Mutating a minibinder against translationally-controlled tumor protein

The binder covered a patch of the translationally-controlled tumor protein homolog from Comatulida where a helical stretch, two strands and a loop came together, presenting aspartates, lysines and exposed backbone at glycines. All structures and binding outcomes described here were computational predictions, and none came from an assay.

Target sequence: MIIYKDRFTGDEMFSDVLEFQKLPEDSVLFEFNTKKVSDKTDMSQVNIGANASAEEAAEEVEDVVTKDFEIVINHGVKLEESKPAKGEFKAYMKRHLKKLYEELVKEVGQEKADIFKKNATSAAQQIIKGYGDYDLYTGETADFNNEEEHCAVLLLNYRDDGTTPYFTGFKADFVEEKV

Starting binder, a 94-residue minibinder: QDFESLYRRFSYYIDRYFGDEDDDDDDDEYQNRRRMLRFRRISILVLGRSASEEQLDRLAREYVEFRNRLRREGGAGREEDLRRLFRLFLEILQ

Backbone model:
């Protein structure tokens, strides 16, 4: 299993067990579909029998256990409850992409970092154009509002059906740890 | 449950999804599509059901009229106008 960590904070954010979507290989973004899950791993014990009580039991479990997205339950990723205003997000993205560019110059050289910068600027502009669609999630120890620190953001949206949640983020924000 | 509690949920999600729309005159097909999908989410969250593409398009355009009215009036009468939008939301989703 591979754990993906925020390159700046070291927070675990997600793993390779998620339903990743096929995007162009040169995309600076990734996407994975997600779903809400319960804190308890023994949900099979609650969903016994194919009678009316199975429907009632599932409803009762929802009343007793917390449901949230997989990355929240499994990795402690948190919703930014006070969603930053669009201008604040623009400022964050400008600082953040600059920092990512600087790190990529060190890691893969200026030519590849320049390609990233161009593509990431375009992707960020599209995210900002649709900013109302998104909720922002950050790692357990991240402080989004601290301009002296950098953190990755995962952006929650819904597919066109209105019922299928997915997260998107910048590939360059995350480092792999094989466990 | 009652009209007032549903209105409060509607108002909350309008603010959440649309609160950062700026004075951009860009009312192209892309922005209309974004508004439609936000209303699909709102209809599920408030009423527990999805809406047709035609209903969503109507809602997106009614939102634009509501927003434009508020901008012309400097925000005056926002609560009354939002309640009117909510009544239209209920009527359109009938």
């Amino acid at each position: 299993m591979i754990i993906y960590k925020d390159r700046f904070t070291g927070d675990e954010m997600f793993s390779d067990v998620l339903e990743f979507q096929k995007l162009p290989e040169d995309s600076v973004l990734f996407e994975f579909n997600t779903k809400k899950v319960s804190d308890k791993t023994d949900m099979s014990q609650v969903n016994i029998g194919a009678n009316a009580s199975a429907e009632e039991a599932a409803e009762e479990v929802e009343d007793v256990v917390t449901k949230d997205f997989e990355i929240v339950i499994n990795h402690g990723v948190k919703l930014e409850e006070s969603k930053p205003a669009k201008g604040e997000f623009k400022a964050y993205m400008k600082r953040h992409l600059k920092k990512l560019y600087e790190e990529l110059v060190k890691e893969v050289g200026q030519e590849k970092a320049d390609i990233f910068k161009k593509n990431a600027t375009s992707a960020a502009q599209q995210i900002i154009k649709g900013y109302g669609d998104y909720d922002l999630y950050t790692g357990e120890t991240a402080d989004f509002n601290n301009e002296e620190e950098h953190c990755a953001v995962l952006l929650l949206n819904y597919r066109d059906d209105g019922t299928t949640p997915y997260f998107t983020g910048f590939k360059a924000d995350f480092v792999e740890e094989k466990v | 449950q009652d009209f007032e509690s549903l209105y409060r949920r509607f108002s909350y999600y309008i603010d959440r999804y649309f609160g950062d729309e700026d004075d951009d005159d860009d009312d192209d097909e892309y922005q209309n599509r974004r508004r439609m999908l936000r209303f699909r989410r709102i209809s599920i969250l408030v009423l527990g059901r999805s809406a047709s593409e035609e209903q969503l398009d109507r809602l997106a355009r009614e939102y634009v009229e509501f927003r434009n009215r508020l901008r012309r009036e400097g925000g005056a009468g926002r609560e009354e106008d939002l309640r009117r939008l909510f009544r239209l939301f209920l009527e359109i989703l009938q």

The binder's second helix made most of the starting contacts. Its Tyr30 and Gln31 met target Lys129, its Arg34 and Arg38 paired with target Asp133, and its Arg33, Leu37, Arg40, Arg41 and Ile44 lay along the target loop from Asp160 to Gly162. Outside that helix, binder Arg16 paired with target Asp135, and binder Asp20 rested against target Ala85, Lys86 and Tyr131. Each candidate was made by mutating the current lead, initially the starting binder, and was compared with it.

The first candidate changed arginine 34 to asparagine. Its predicted interaction with the target suffered badly. Arg34, in the second helix, had formed a salt bridge with target Asp133, and without it the binder could not be placed with confidence. Asparagine is short and neutral, so it probably lacked both the reach and the charge to serve that aspartate.

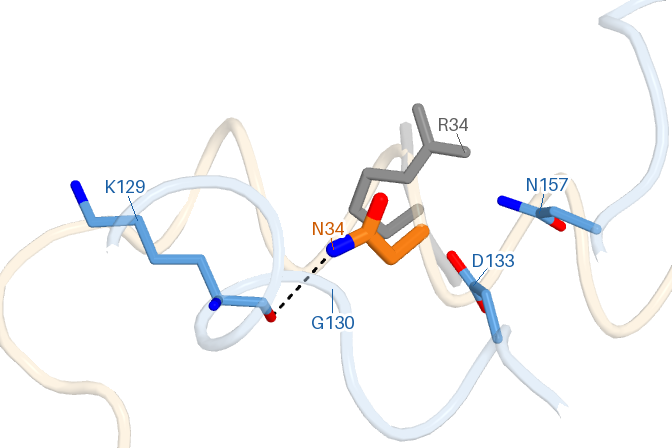
Arginine 34 to asparagine near target Lys129, Gly130, Asp133 and Asn157, with the old side chain gray, the new one orange and target residues blue. Only one of the repeated predictions is pictured each time, with dashes for its possible hydrogen bonds; the text counts only contacts that most of the models share.

The next candidate combined leucine 37 to alanine with arginine 41 to leucine. The modelled interface was plausibly much less stable, and no reliable pose emerged. Leu37 had packed against target Asp160, while Arg41 had lain against target Tyr158 and Gly162 and hydrogen-bonded to the Gly162 backbone. Alanine offers less packing surface and leucine's side chain cannot donate a hydrogen bond, so either mutation could have been responsible.

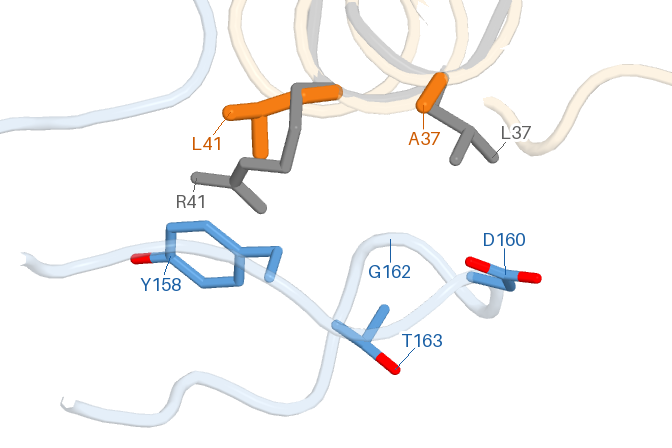
Leucine 37 to alanine and arginine 41 to leucine, overlaid on the earlier pose beside target Tyr158, Asp160, Gly162 and Thr163.

After serine 11 to alanine and aspartate 81 to glutamate, the binder showed a predicted gain in affinity over the current lead. Neither position, in the first and fourth helices respectively, touched the target steadily before or after, so contacts did not explain the gain. Alanine and glutamate generally suit helices better than serine and aspartate, which may have steadied the binder's fold. Both mutations were carried forward in the new lead.

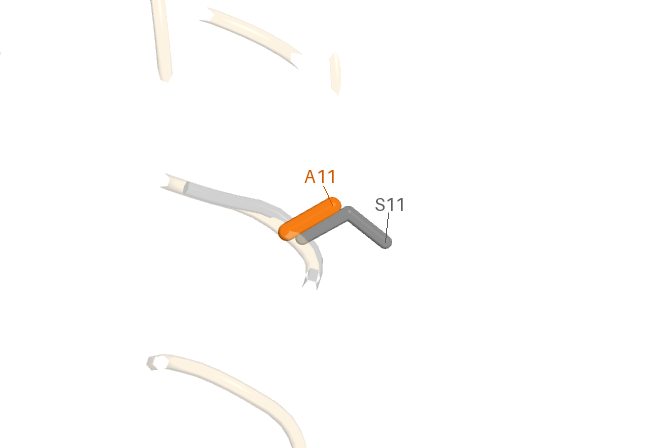
Serine 11 to alanine, with no target residue close enough to draw.

For the candidate with aspartate 22 to methionine and arginine 41 to lysine, the computed strength of binding shrank sharply. In the lead, binder Asp22 had reached from a loop to form a salt bridge with target Lys86, which neutral methionine cannot do. Lysine kept the charge at position 41 but lacked the flat guanidinium group that arginine offered near target Tyr158 and Gly162. The pose became uncertain, and the two effects could not be separated.

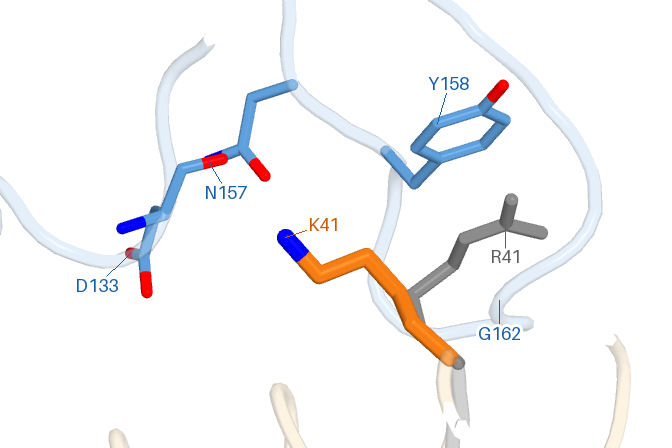
Arginine 41 to lysine, overlaid on the earlier pose beside target Asp133, Asn157, Tyr158 and Gly162.

For alanine 60 to valine, the model expected binding to fall. This position in the third helix had no steady contact with the target as either residue. Binder Tyr30 gained a hydrogen bond to the backbone of target Gln126, so the contacts did not account for the decline. Branched valine may have fitted the helix less comfortably than alanine, and the mutation was dropped.

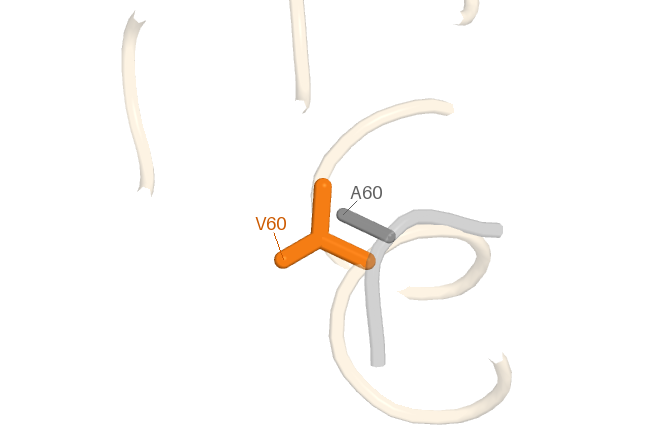
Alanine 60 to valine, with no target residue within drawing range.

Another candidate paired arginine 33 to asparagine with arginine 40 to lysine. Its interaction with the target was predicted to suffer heavily, leaving no trustworthy pose. Arg33 had formed a salt bridge with target Asp160, and Arg40 had hydrogen-bonded to that residue's backbone while packing against Asp161 and Gly162. One mutation removed a charge and the other reshaped a charged tip, and either might have loosened the hold on this acidic loop.

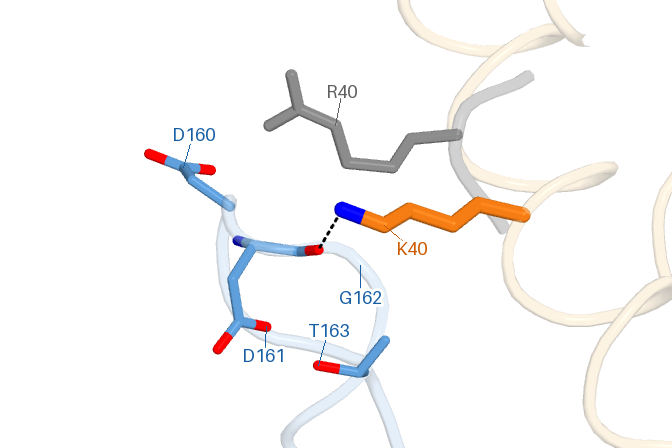
Arginine 40 to lysine beside target Asp160, Asp161, Gly162 and Thr163.

After glutamate 81 to aspartate, the predicted interface was plausibly far less stable. Glu81 had no steady target contact to lose, yet the candidate could not be confidently positioned. This mutation undid half of the earlier pair, suggesting that glutamate mattered, at least alongside Ala11. Helix stability was a possible reason, though the size of the drop was puzzling, since the starting binder had also carried Asp81.

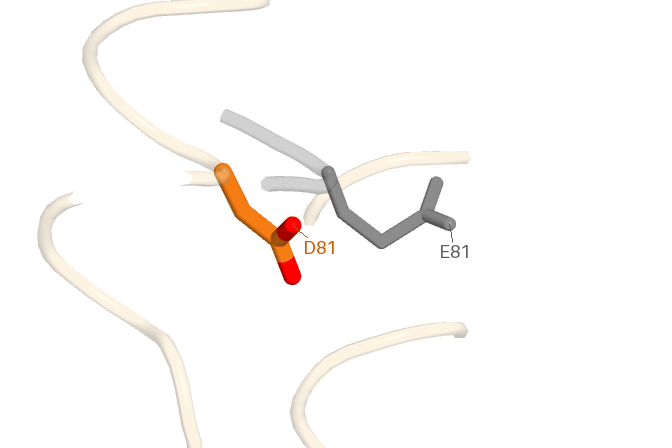
Glutamate 81 to aspartate, with no target residue near enough to show.

After arginine 40 to glutamate, the binder showed a large predicted loss in affinity relative to the current lead. No dependable pose replaced the one in which Arg40 had lain along the target loop. Glutamate could not donate the hydrogen bond to the Asp160 backbone, and its negative charge would probably have been repelled by target Asp160 and Asp161.

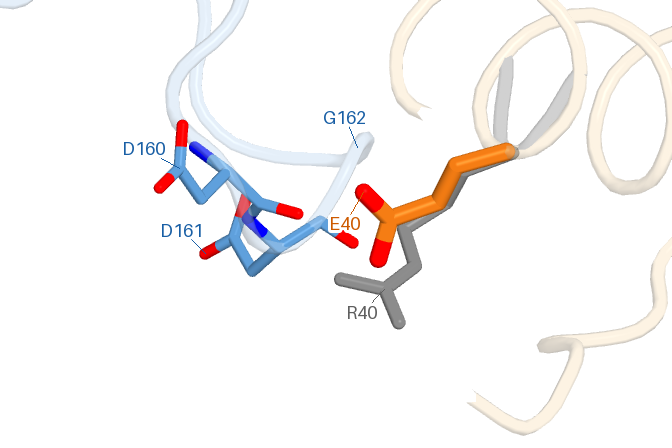
Arginine 40 to glutamate, overlaid on the earlier pose beside target Asp160, Asp161 and Gly162.

For the arginine 38 to alanine candidate, the modelled strength of binding shrank greatly. Arg38 had packed over target Gly132 and formed a salt bridge with Asp133. Glycine leaves its backbone open for a long side chain to cover, and alanine's methyl group could presumably provide neither that cover nor the charge. The binder's placement became unreliable even though Arg34 remained.

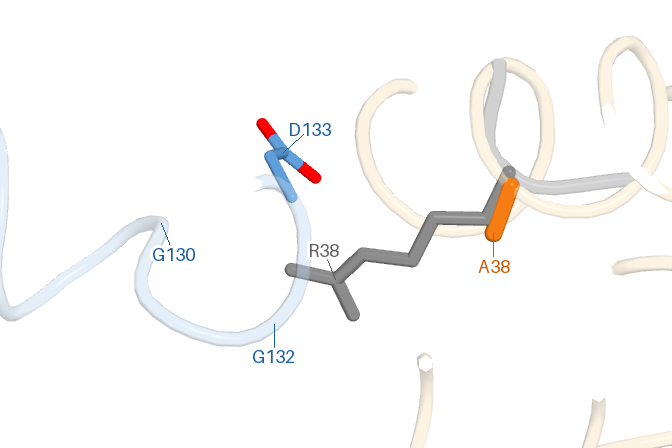
Arginine 38 to alanine, overlaid on the earlier pose beside target Gly130, Gly132 and Asp133.

For arginine 34 to asparagine together with arginine 38 to glutamate, the model expected binding to fall steeply, and it found no convincing pose. Target Asp133 had been paired with both arginines and would now have faced a neutral amide and a like charge. Because Asn34 had already been very damaging alone, the cost of the glutamate could not be judged.

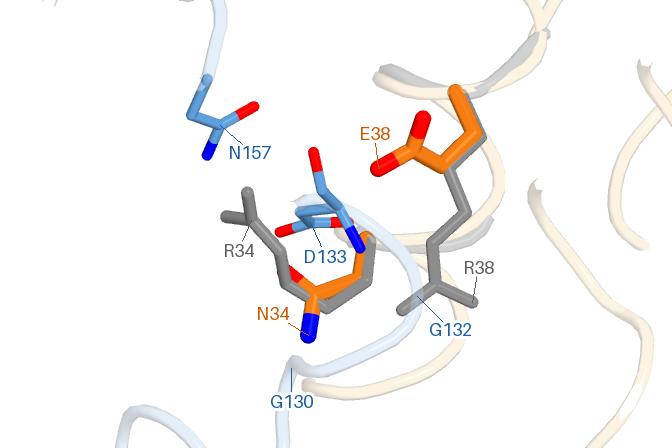
Arginine 34 to asparagine and arginine 38 to glutamate, overlaid on the earlier pose beside target Gly130, Gly132, Asp133 and Asn157.

The next candidate changed arginine 38 to valine. Its computed interaction with the target suffered severely, and its pose was uncertain. Valine is bulkier than alanine but still short and uncharged. Modest hydrophobic bulk was apparently no substitute for a side chain that could stretch over target Gly132 and pair with Asp133.

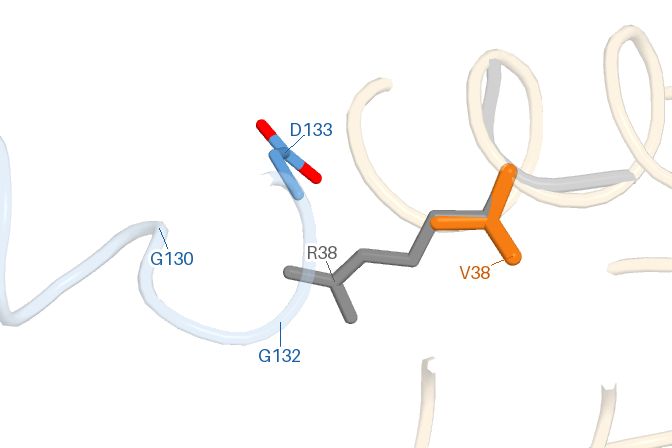
Arginine 38 to valine, overlaid on the earlier pose beside target Gly130, Gly132 and Asp133.

After glutamine 31 to methionine, the modelled interface was plausibly more stable. Gln31, early in the second helix, had hydrogen-bonded to the backbone of target Lys129, whereas Met31 packed against that residue. Lysine has a long hydrocarbon stem beneath its charge, and flexible, nonpolar methionine may have gained more from this packing than glutamine had from a bond that competed with water. This candidate became the current lead.

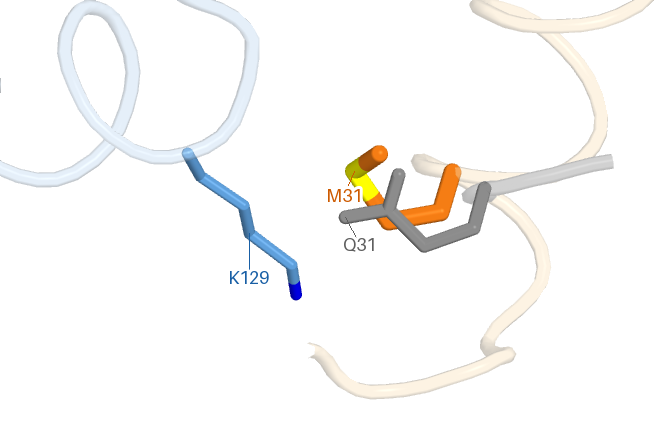
Glutamine 31 to methionine beside target Lys129.

After arginine 34 to alanine and arginine 38 to alanine, the binder showed a steep predicted loss in affinity relative to the current lead. The mutations removed the side chains that had paired with target Asp133 and covered Gly132, and no reliable pose was found. This agreed with the earlier single mutations at both positions.

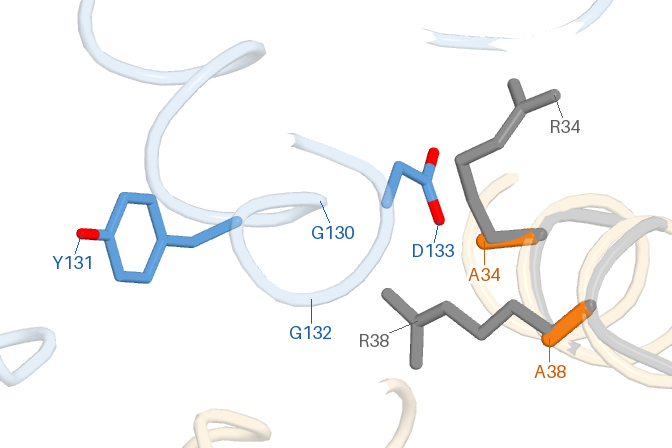
Arginine 34 to alanine and arginine 38 to alanine, overlaid on the earlier pose beside target Gly130, Tyr131, Gly132 and Asp133.

For the candidate with aspartate 26 to glutamate and arginine 41 to isoleucine, the predicted strength of binding shrank markedly. Binder Asp26, in a loop, had only grazed target Lys129, and Glu26 made no steady contact. Ile41 still packed against target Tyr158 and Gly162 but lost the backbone hydrogen bond, and binder Arg33 lost its salt bridge with target Asp160. Packing alone seemed insufficient at position 41, although the loop mutation may have contributed.

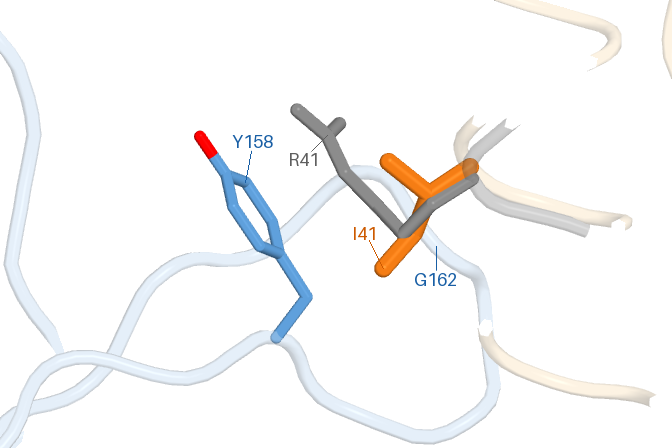
Arginine 41 to isoleucine beside target Tyr158 and Gly162.

For arginine 33 to lysine with arginine 41 to isoleucine, the model expected binding to fall a long way. Lysine could in principle have kept the salt bridge with target Asp160, while isoleucine again had no side-chain donor for the Gly162 backbone. No credible pose emerged, and with Ile41 present it remained unclear whether lysine alone would be tolerated at position 33.

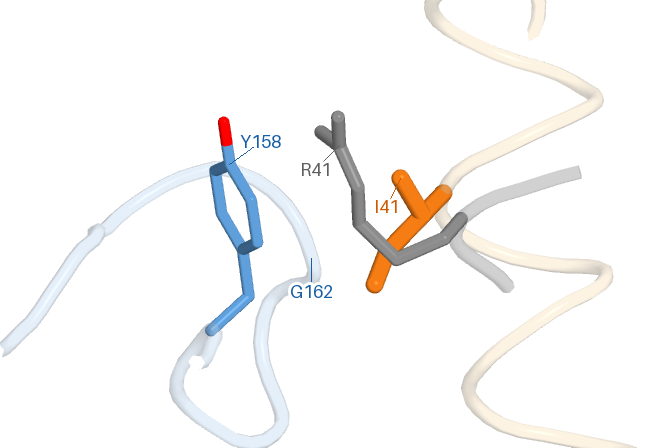
Arginine 41 to isoleucine, from the candidate also carrying Lys33, beside target Tyr158 and Gly162.

Another candidate changed arginine 34 to glutamine. Its predicted interaction with the target suffered greatly. Gln34 still reached target Asp133, but formed a neutral hydrogen bond in place of the salt bridge. Together with the asparagine result, this suggested that position 34 needed positive charge as well as reach.

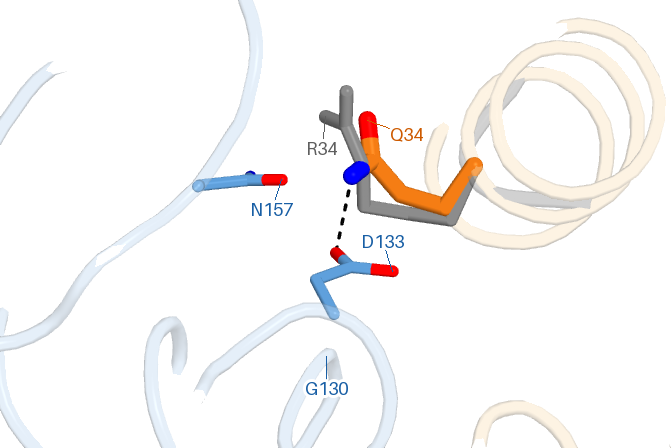
Arginine 34 to glutamine near target Gly130, Asp133 and Asn157.

After arginine 34 to serine and arginine 38 to asparagine, the computed interface was plausibly much less stable, and the binder had no well-defined placement. Both new residues can form hydrogen bonds, but they are short and neutral, and probably could not replace the arginines' salt bridges with target Asp133.

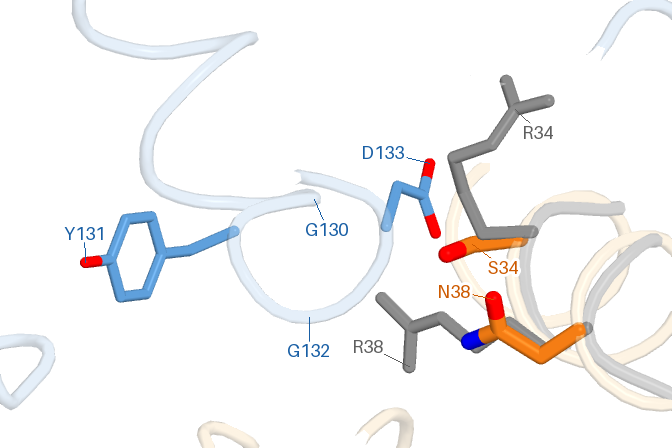
Arginine 34 to serine and arginine 38 to asparagine, overlaid on the earlier pose beside target Gly130, Tyr131, Gly132 and Asp133.

The best design overall carried serine 11 to alanine, glutamine 31 to methionine and aspartate 81 to glutamate. It was predicted to bind far better than the starting binder, with a confidently modelled interface.

Final sequence: QDFESLYRRFAYYIDRYFGDEDDDDDDDEYMNRRRMLRFRRISILVLGRSASEEQLDRLAREYVEFRNRLRREGGAGREEELRRLFRLFLEILQ

The second helix kept all its arginine contacts. Binder Asp25 and Asp28 also formed salt bridges with target Lys86 and Lys129 respectively, and binder Asp20 and Tyr30 hydrogen-bonded to the target backbone at Gly132 and Gln126 respectively, although none of these binder residues had been mutated.

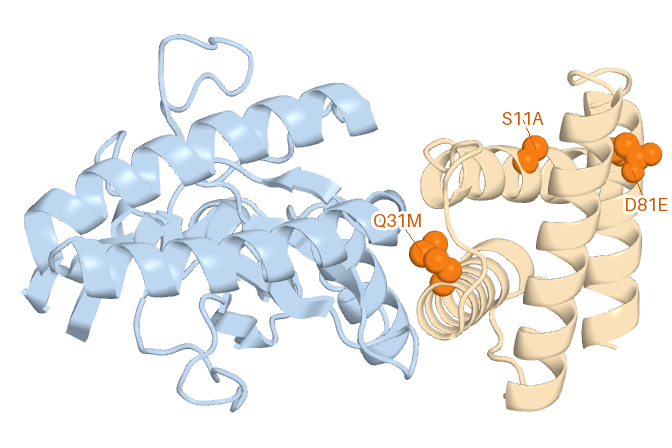
The final complex, with the target pale blue, the binder pale orange and side chains that differ from the start shown as orange spheres.

Against this target, the predictions favored a helix presenting long, positive side chains to the aspartates and exposed backbone. The evidence was clearest for binder Arg34 and Arg38 at target Asp133, and for Arg40 along the Asp160 loop, each of which was mutated alone. Arg33, Leu37 and Arg41 also appeared worth keeping, though they were changed only in pairs. Binder Arg16, Tyr30 and Ile44 held their contacts but went untested.

The predictions also favored methionine at position 31 to pack against target Lys129, and were consistent with keeping acidic loop residues near the target's lysines. Away from the interface, they preferred Ala11 with Glu81, and alanine over valine at position 60. They disfavored shortening or neutralizing the interface arginines and placing negative charge opposite the target's aspartates, and they gave no support for lysine as a stand-in for arginine.